Reshaping a minibinder for methenyltetrahydrofolate cyclohydrolase

The target was methenyltetrahydrofolate cyclohydrolase from unclassified Syntrophobacteraceae.

Target sequence: MELRSLTVDGFVAAVASGDPTPGGGSVGALCGALGAALTRMVCGLTLEREKFRDSWTELEPVARESSQLRQRFLDLVQDDTDAYQTVLTAFALPQGTSEQQEQRRQAVEQAMQGAASVPLATLGAAAKLIGFCETAIRRGNPNTLTDAGVAAQMALAAGRAAAYNVRINLTLIRDEAFTAAARAETARLLAAVEETAERCDRLVMDRL

Starting minibinder: MTELEIVEAVVKNLIKDHENYAPLALLKLIGEILRFLNKQAKSDDPAVRAQGQRVKDELEALEDELIAKYRAQQAAKQ

The predicted pose of the binder on its target:
Amino acid sequence: MELRSLTVDGFVAAVASGDPTPGGGSVGALCGALGAALTRMVCGLTLEREKFRDSWTELEPVARESSQLRQRFLDLVQDDTDAYQTVLTAFALPQGTSEQQEQRRQAVEQAMQGAASVPLATLGAAAKLIGFCETAIRRGNPNTLTDAGVAAQMALAAGRAAAYNVRINLTLIRDEAFTAAARAETARLLAAVEETAERCDRLVMDRL
Amino acid sequence: MTELEIVEAVVKNLIKDHENYAPLALLKLIGEILRFLNKQAKSDDPAVRAQGQRVKDELEALEDELIAKYRAQQAAKQ
């Protein structure tokens, strides 16, 4: 099922339906897409007004990057759903012989590392997005202040949701070097997202 | 292979080797599989419905065991 082609109602209904997918990973990535869309809008509404030309040099790359991140997050909505099938296929492999057991163990390991990489990519994208949200808050058209603030909230939700999904998937992975690196990267990225979100919130709340 | 046949193979394999994995992560995967099996157990095709119900029953038994393990692990952390 191609999730990005659903109506808003259709996506929400699919989440609520009790079907195996989409789930929290897809929902977190969608929050990121919404945050990127709002950031792009703030940039557009600022770039179209010559009275804000002092902000244009800073916001032109933010507009471009936000458009790219929006597409990236939409891909991650689908990637989260697609990772489920890869995991099932690996767990379905035969284990009647010692050779089959070893091959299955290796396949499951690789499938789980791939599956953990999806929410890690969502978290990485959220960490990039929230920096752009901060720029949009600082430099954007003042009449978009709360939309830029909401974009930062969406980036935060995406990052926190992604961190849950990385961490639960890491519990199925045996490669300790992989899991140690992924845990460290998750902690680093999540801390950056949370710290930036706090600055964004202070900026918005101080200006209301 | 049909998706139900793949899922049945997954369930049979997990019954054999679930102790190799952390209970909470398996419970998340099992929950996703049970939602698929709930749909199969309501199929208009009687053979699909019966197969789906049999696989669902086996997986629910494993789920119960893993919930108990998970709860014991949480209690031991305290």
């Amino acid at each position: 099922m191609e999730l990005r082609s659903l109506t808003v109602d259709g996506f929400v209904a699919a989440v609520a339906s009790g079907d195996p997918t989409p789930g929290g990973g897809s929902v977190g990535a969608l929050c990121g897409a919404l945050g990127a869309a709002l950031t792009r809008m703030v940039c557009g509404l600022t770039l179209e007004r010559e009275k804000f030309r002092d902000s244009w040099t800073e916001l032109e790359p933010v507009a471009r990057e936000s458009s790219q991140l929006r597409q990236r997050f939409l891909d991650l909505v689908q990637d989260d759903t697609d990772a489920y099938q890869t995991v099932l296929t690996a767990f379905a492999l035969p284990q009647g012989t010692s050779e089959q057991q070893e091959q299955r163990r290796q396949a499951v390991e690789q499938a789980m590392q791939g599956a953990a990489s999806v929410p890690l990519a969502t978290l990485g994208a959220a960490a990039k997005l929230i920096g752009f949200c901060e720029t949009a808050i600082r430099r954007g058209n003042p009449n978009t202040l709360t939309d830029a603030g909401v974009a930062a909230q969406m980036a935060l939700a995406a990052g926190r949701a992604a961190a849950y999904n990385v961490r639960i998937n890491l519990t199925l992975i045996r490669d300790e070097a992989f899991t140690a690196a992924a845990r460290a990267e998750t902690a680093r990225l999540l801390a950056a997202v949370e710290e930036t979100a706090e600055r964004c919130d202070r900026l918005v709340m101080d200006r209301l | 292979m049909t998706e139900l046949e793949i899922v049945e193979a997954v369930v049979k394999n997990l019954i054999k080797d679930h102790e190799n994995y952390a209970p909470l992560a398996l419970l998340k995967l099992i929950g996703e599989i049970l939602r698929f099996l709930n749909k199969q157990a309501k199929s208009d095709d009687p053979a699909v419905r019966a197969q789906g119900q049999r696989v669902k029953d086996e997986l629910e038994a494993l789920e119960d065991e893993l919930i108990a393990k998970y709860r014991a692990q949480q209690a031991a952390k305290q």

All structures here were predicted, and every verdict on binding was computed from them rather than measured.

Step 1. The first substitution was R35K, in the binder's second helix, where the arginine lay against the target loop formed by G18, D19 and P20. Predicted binding was about the same, so the starting sequence remained the working design. Lysine rested on the same loop residues. Both side chains are long and positively charged, which probably made them interchangeable next to the acidic D19.

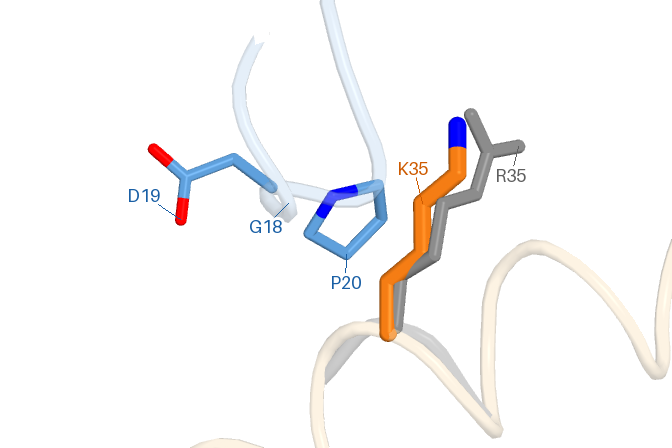
R35K beside target G18, D19 and P20, with the old side chain in gray, the new one in orange and the target's residues in blue. These views use one predicted model apiece and draw its polar contacts as dashes; only those that persist from model to model count as bonds in the text.

Step 2. Near the start of the first helix, E3Q replaced a glutamate that only grazed the target's Q85. The substitution was predicted to strengthen binding and entered the working design. Glutamine formed a hydrogen bond with Q85, while the binder's K39 came to rest against target D19. An amide can both donate and accept hydrogen bonds, which may have made it a better partner for Q85 than the acid was.

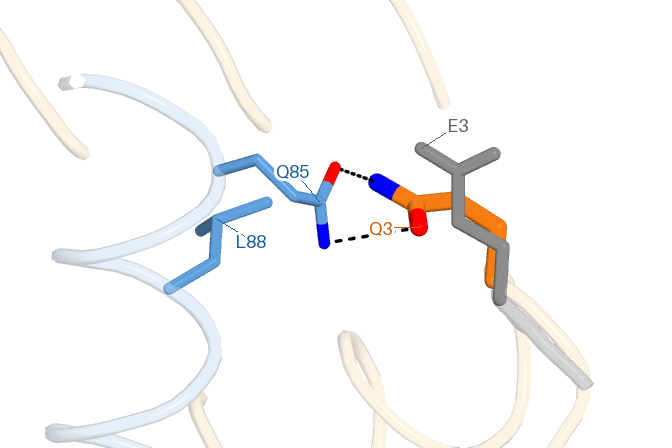
E3Q with target Q85 and L88.

Step 3. V10L enlarged a first-helix side chain that sat on a nonpolar patch made of target L88, F91 and A92. The variant was expected to be a weaker binder and was set aside. Leucine touched the same residues, and the binder's L29 picked up target V87. With no contact obviously lost, a plausible explanation was that the extra bulk crowded a spot where the helices already lay close.

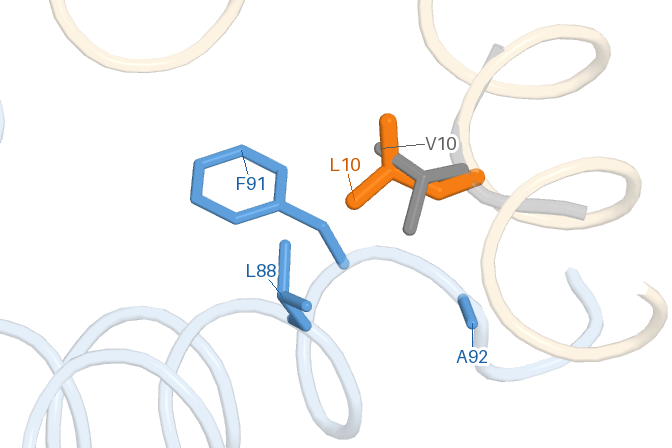
V10L against target L88, F91 and A92.

Step 4. One helical turn earlier, I6N put a polar amide in place of an isoleucine that leaned on target L88. The modelled interface deteriorated, and isoleucine stayed. Asparagine left L88 and only brushed target A92, and the hydrogen bond from binder Q3 to target Q85 disappeared. The nonpolar contact at position 6 may have helped hold this end of the helix against the target.

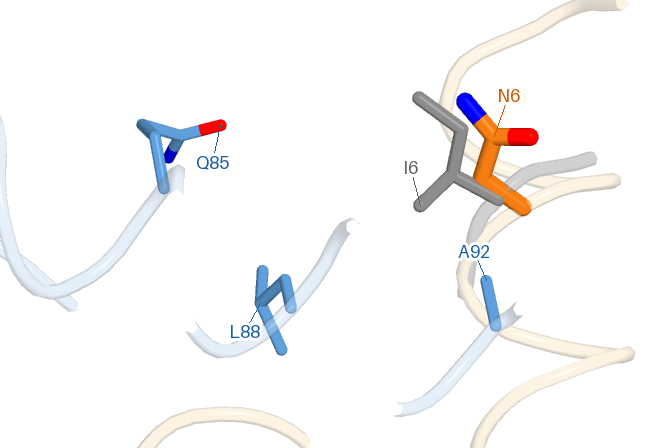
I6N near target Q85, L88 and A92.

Step 5. In the second helix, E32V exchanged a glutamate lying against target P20 and Y84 for a small, branched hydrocarbon. The modelled interaction was essentially unchanged, and the substitution was not kept. Valine touched both rings too, although binder K39 no longer nestled against target D19. The glutamate's charge apparently offered little net benefit here.

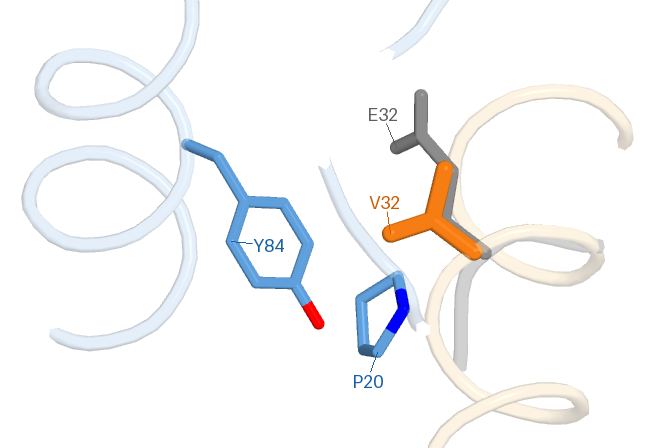
E32V beside target P20 and Y84.

Step 6. V10A trimmed the valine on the target's L88, F91 and A92 to a single methyl group. This variant was predicted to bind better and became the working design. Alanine kept F91 and A92 but gave up L88, which the binder's V7 now reached. Binder L29 also met target Y84, while N13 lost a hydrogen bond from its backbone to target Q95. Together with the leucine result, this suggested that a small residue at position 10 let its neighbours settle onto the target helix.

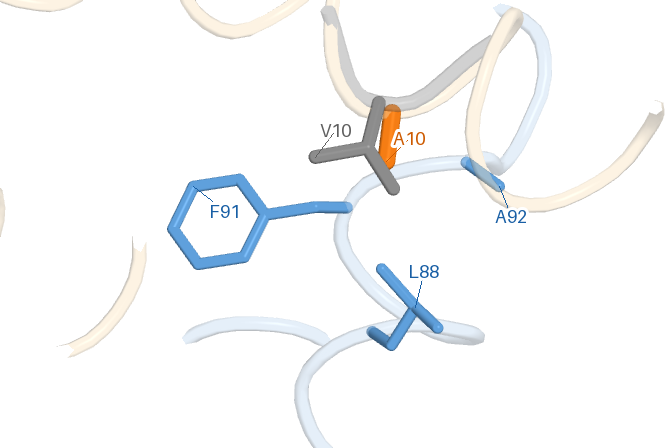
V10A against target L88, F91 and A92.

Step 7. E32Q swapped the glutamate beside target P20 and Y84 for an amide of nearly the same shape. The modelled interface improved, and the glutamine was carried forward. It kept both contacts and added a hydrogen bond to the backbone of P20. Valine had removed the charge without any gain, so the likely advantage was the amide's ability to donate a hydrogen bond, which neither valine nor a charged glutamate side chain can do.

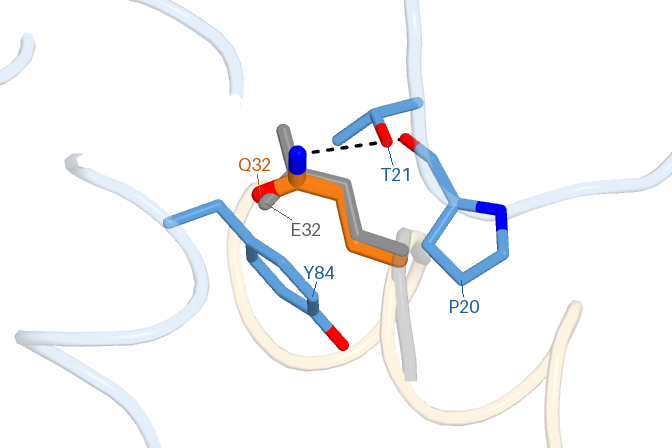
E32Q with target P20, T21 and Y84.

Step 8. At the end of the first helix, N20E placed an acid where asparagine had made only glancing contact with R174, on a target loop. Predicted binding hardly moved, and the working design kept N20. The glutamate did form a salt bridge with R174, along with a hydrogen bond through its backbone. Charged pairs at the edge of an interface compete with water, which might explain why these brought no clear gain.

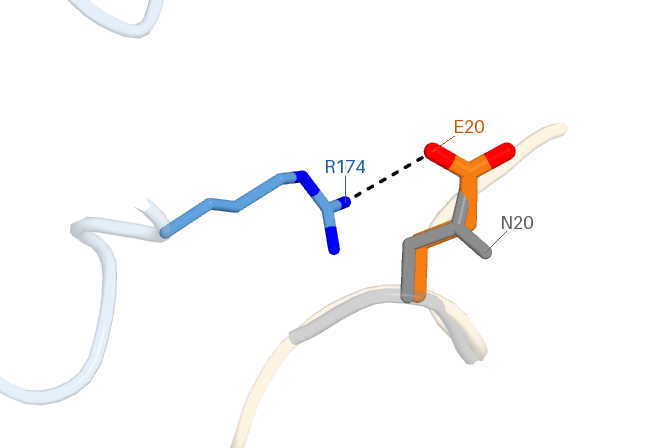
N20E next to target R174.

Step 9. R35Q put a neutral amide in place of the arginine, which at this stage lay on target G18 and D19 and hydrogen-bonded to the D19 backbone. The substitution was predicted to weaken binding and was dropped. Glutamine bonded to the backbones of both G18 and D19 and also touched P20, so a shortage of contacts was not the explanation. Since lysine had been tolerated, the missing feature was probably a positive charge near this acidic loop.

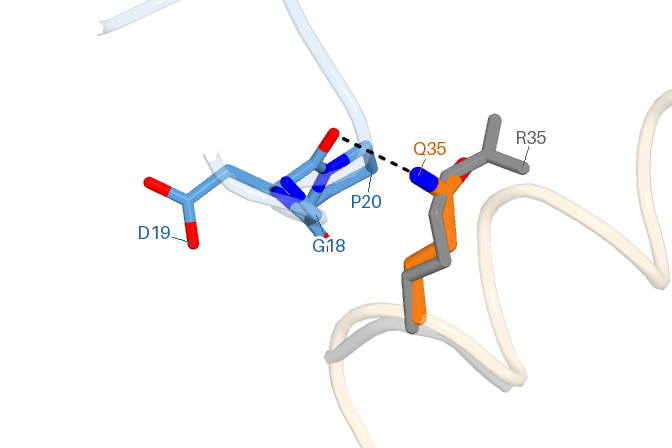
R35Q beside target G18, D19 and P20.

Step 10. Q32D introduced a short acid in place of the glutamine that touched target P20 and Y84 and bonded to the P20 backbone. The modelled interaction got weaker, so Q32 remained. Aspartate still met both rings, but the hydrogen bond was gone. Like glutamate and valine, it had no side-chain donor to offer, which supported the idea that this bond set glutamine apart.

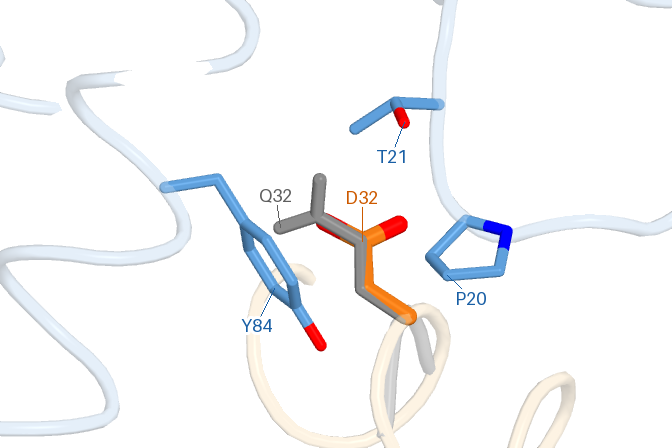
Q32D with target P20, T21 and Y84.

Step 11. L29I moved the branch point of a second-helix leucine that spanned target Y84, V87 and F91. The variant was predicted to bind about as well as the working design and was not adopted. Isoleucine retained only F91. That suggested that the contacts with Y84 and V87 added little as long as a nonpolar side chain still met the phenylalanine.

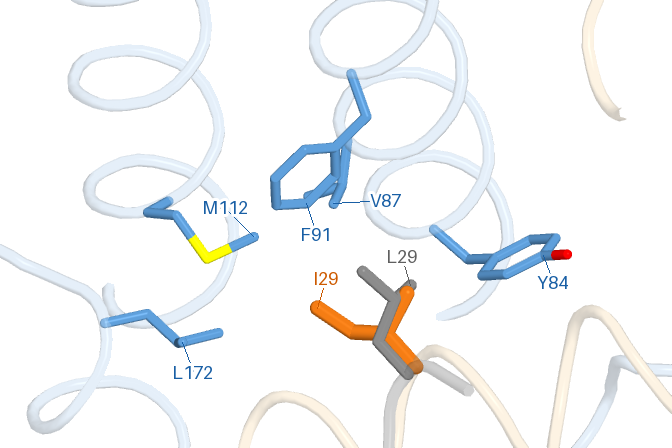
L29I among target Y84, V87, F91, M112 and L172.

Step 12. Back in the first helix, L14M replaced another leucine resting on target F91. The modelled interface neither improved nor deteriorated appreciably, and leucine stayed. Methionine lay against the same ring, although binder L26 lost touch with target L172. Position 14 seemed able to accept either of these similarly sized nonpolar side chains.

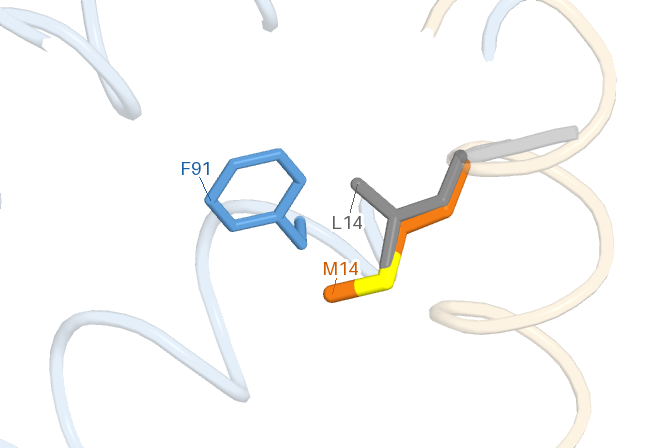
L14M against target F91.

Step 13. N13Q lengthened a first-helix asparagine by one carbon. That asparagine hydrogen-bonded to the target backbone at F91 and L93, bonded to Q95, and lay against Q95 and R104. The result was expected to be a much weaker binder and was discarded. Glutamine kept a bond to Q95 and touched F91, Q95 and R104, but the bonds to the target backbone vanished. Binder V7 and L26 also lost target L88 and L172, respectively, while binder A25 gained target I168. Backbone groups have little freedom to follow a moving partner, so the longer amide probably could not line up with them.

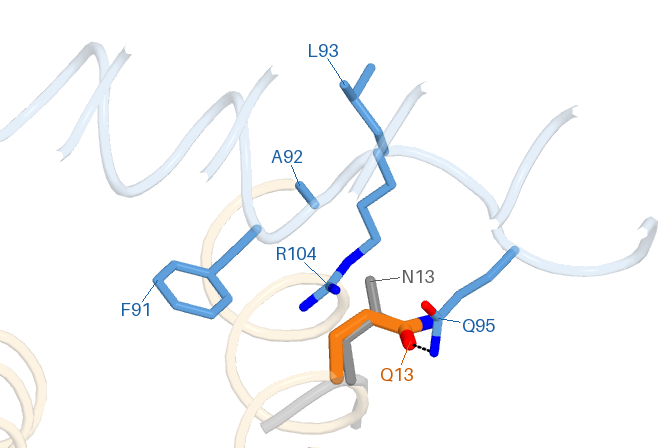
N13Q with target F91, A92, L93, Q95 and R104.

Step 14. Early in the second helix, A25M put a long, flexible side chain where alanine had touched target L172. The variant was predicted to bind worse, and the substitution was not retained. Methionine reached target M112, I168 and N169 as well as L172. Despite that wider reach, it may have acted as a wedge, taking up more room than the fit between the proteins allowed.

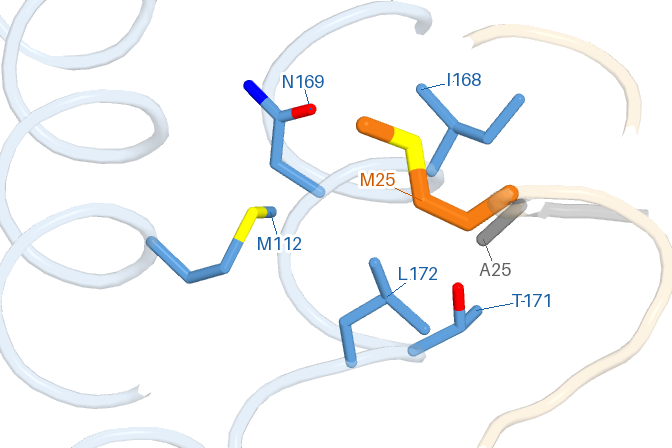
A25M among target M112, I168, N169, T171 and L172.

Step 15. Farther along that helix, F36N replaced an aromatic ring lying on target P20 with a small polar group. The modelled interaction weakened, so the working design kept its phenylalanine. Asparagine only skimmed target P20 and Y84, and the salt bridge between binder K39 and target D19 was lost. Aromatic rings pair well with proline, and this pairing may also have steadied the neighbouring charged contact.

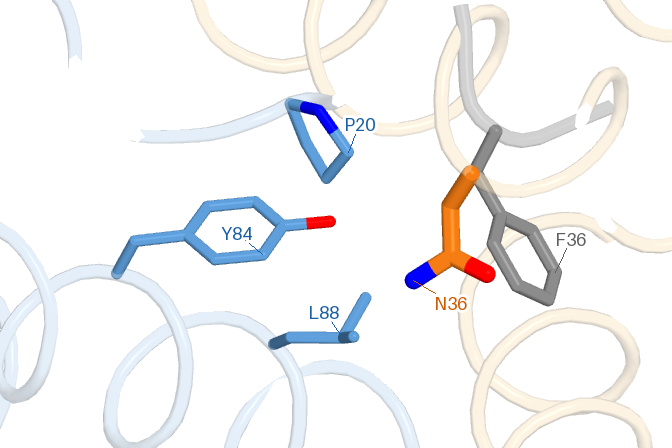
F36N near target P20, Y84 and L88.

Step 16. I6A cut the isoleucine on target L88 down to a methyl group. The modelled interface deteriorated sharply, and I6 was retained. Like asparagine before it, alanine lost L88 and barely reached target A92, and binder Q3 again lost its hydrogen bond to target Q85. Being nonpolar was apparently not enough here, since the side chain also seemed to need the length to reach L88.

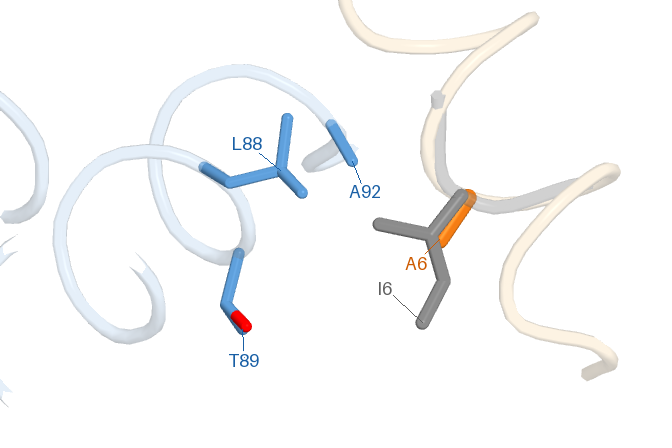
I6A near target L88, T89 and A92.

Step 17. A25G removed the methyl group with which the binder's alanine touched target L172. The substitution was predicted to strengthen binding and joined the working design. Glycine made only faint contact with target I168, T171 and L172, but the binder's A22, in the loop between the first two helices, now rested on T171. Glycine usually costs a helix some stability, yet here it may have allowed a closer approach, in keeping with the result for the bulkier methionine.

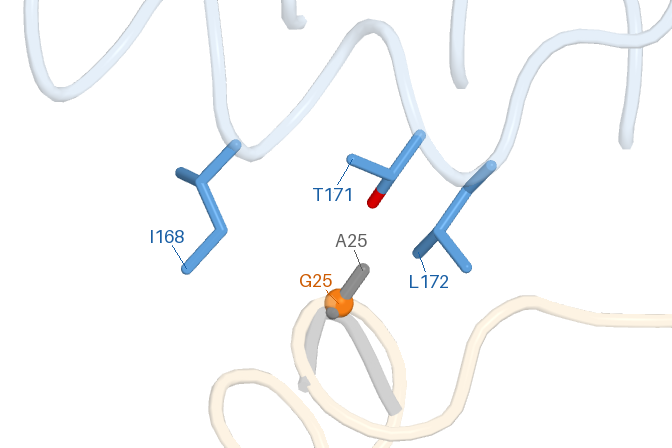
A25G near target I168, T171 and L172.

The best design overall carried E3Q, V10A, E32Q and A25G, and it was expected to be a far stronger binder than the starting sequence, with a confidently predicted interface.

Final minibinder: MTQLEIVEAAVKNLIKDHENYAPLGLLKLIGQILRFLNKQAKSDDPAVRAQGQRVKDELEALEDELIAKYRAQQAAKQ

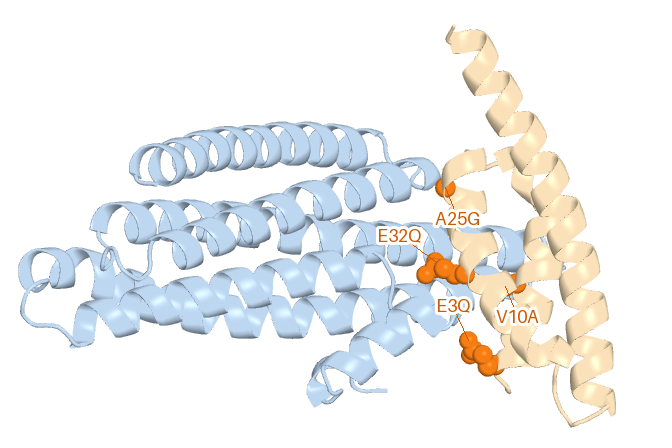
The whole final complex, with the target in pale blue, the binder in pale orange and the side chains that differ from the start as orange spheres.

For this target, the predictions favored nonpolar cover along the helix bearing Y84, L88, F91 and A92, with size matched to each spot. Binder position 6 needed a side chain as substantial as isoleucine to reach L88, whereas position 10 did best with alanine. Against F91, position 14 accepted leucine or methionine, and position 29 leucine or isoleucine. Near target L172, position 25 did best with no side chain at all.

The favored polar contacts depended on precise length and chemistry: asparagine at binder position 13 for the target backbone at F91 and L93, glutamine at 3 for Q85, and glutamine at 32 for the P20 backbone. The target's G18 to P20 loop was also best served by a positive charge at binder position 35 and phenylalanine at 36. Binder Y21 lay on target F91, V108 and L172, and binder D17 and K39 formed salt bridges with target R104 and D19, but those positions were never varied.

The predictions argued most strongly against lengthening N13 or shrinking I6 to alanine. They also disfavored asparagine at 6 or 36, added bulk at 10 or 25, aspartate at 32 and a neutral amide at 35. Extra contacts alone, as with methionine at 25 or the salt bridge from position 20, were no guarantee of better predicted binding.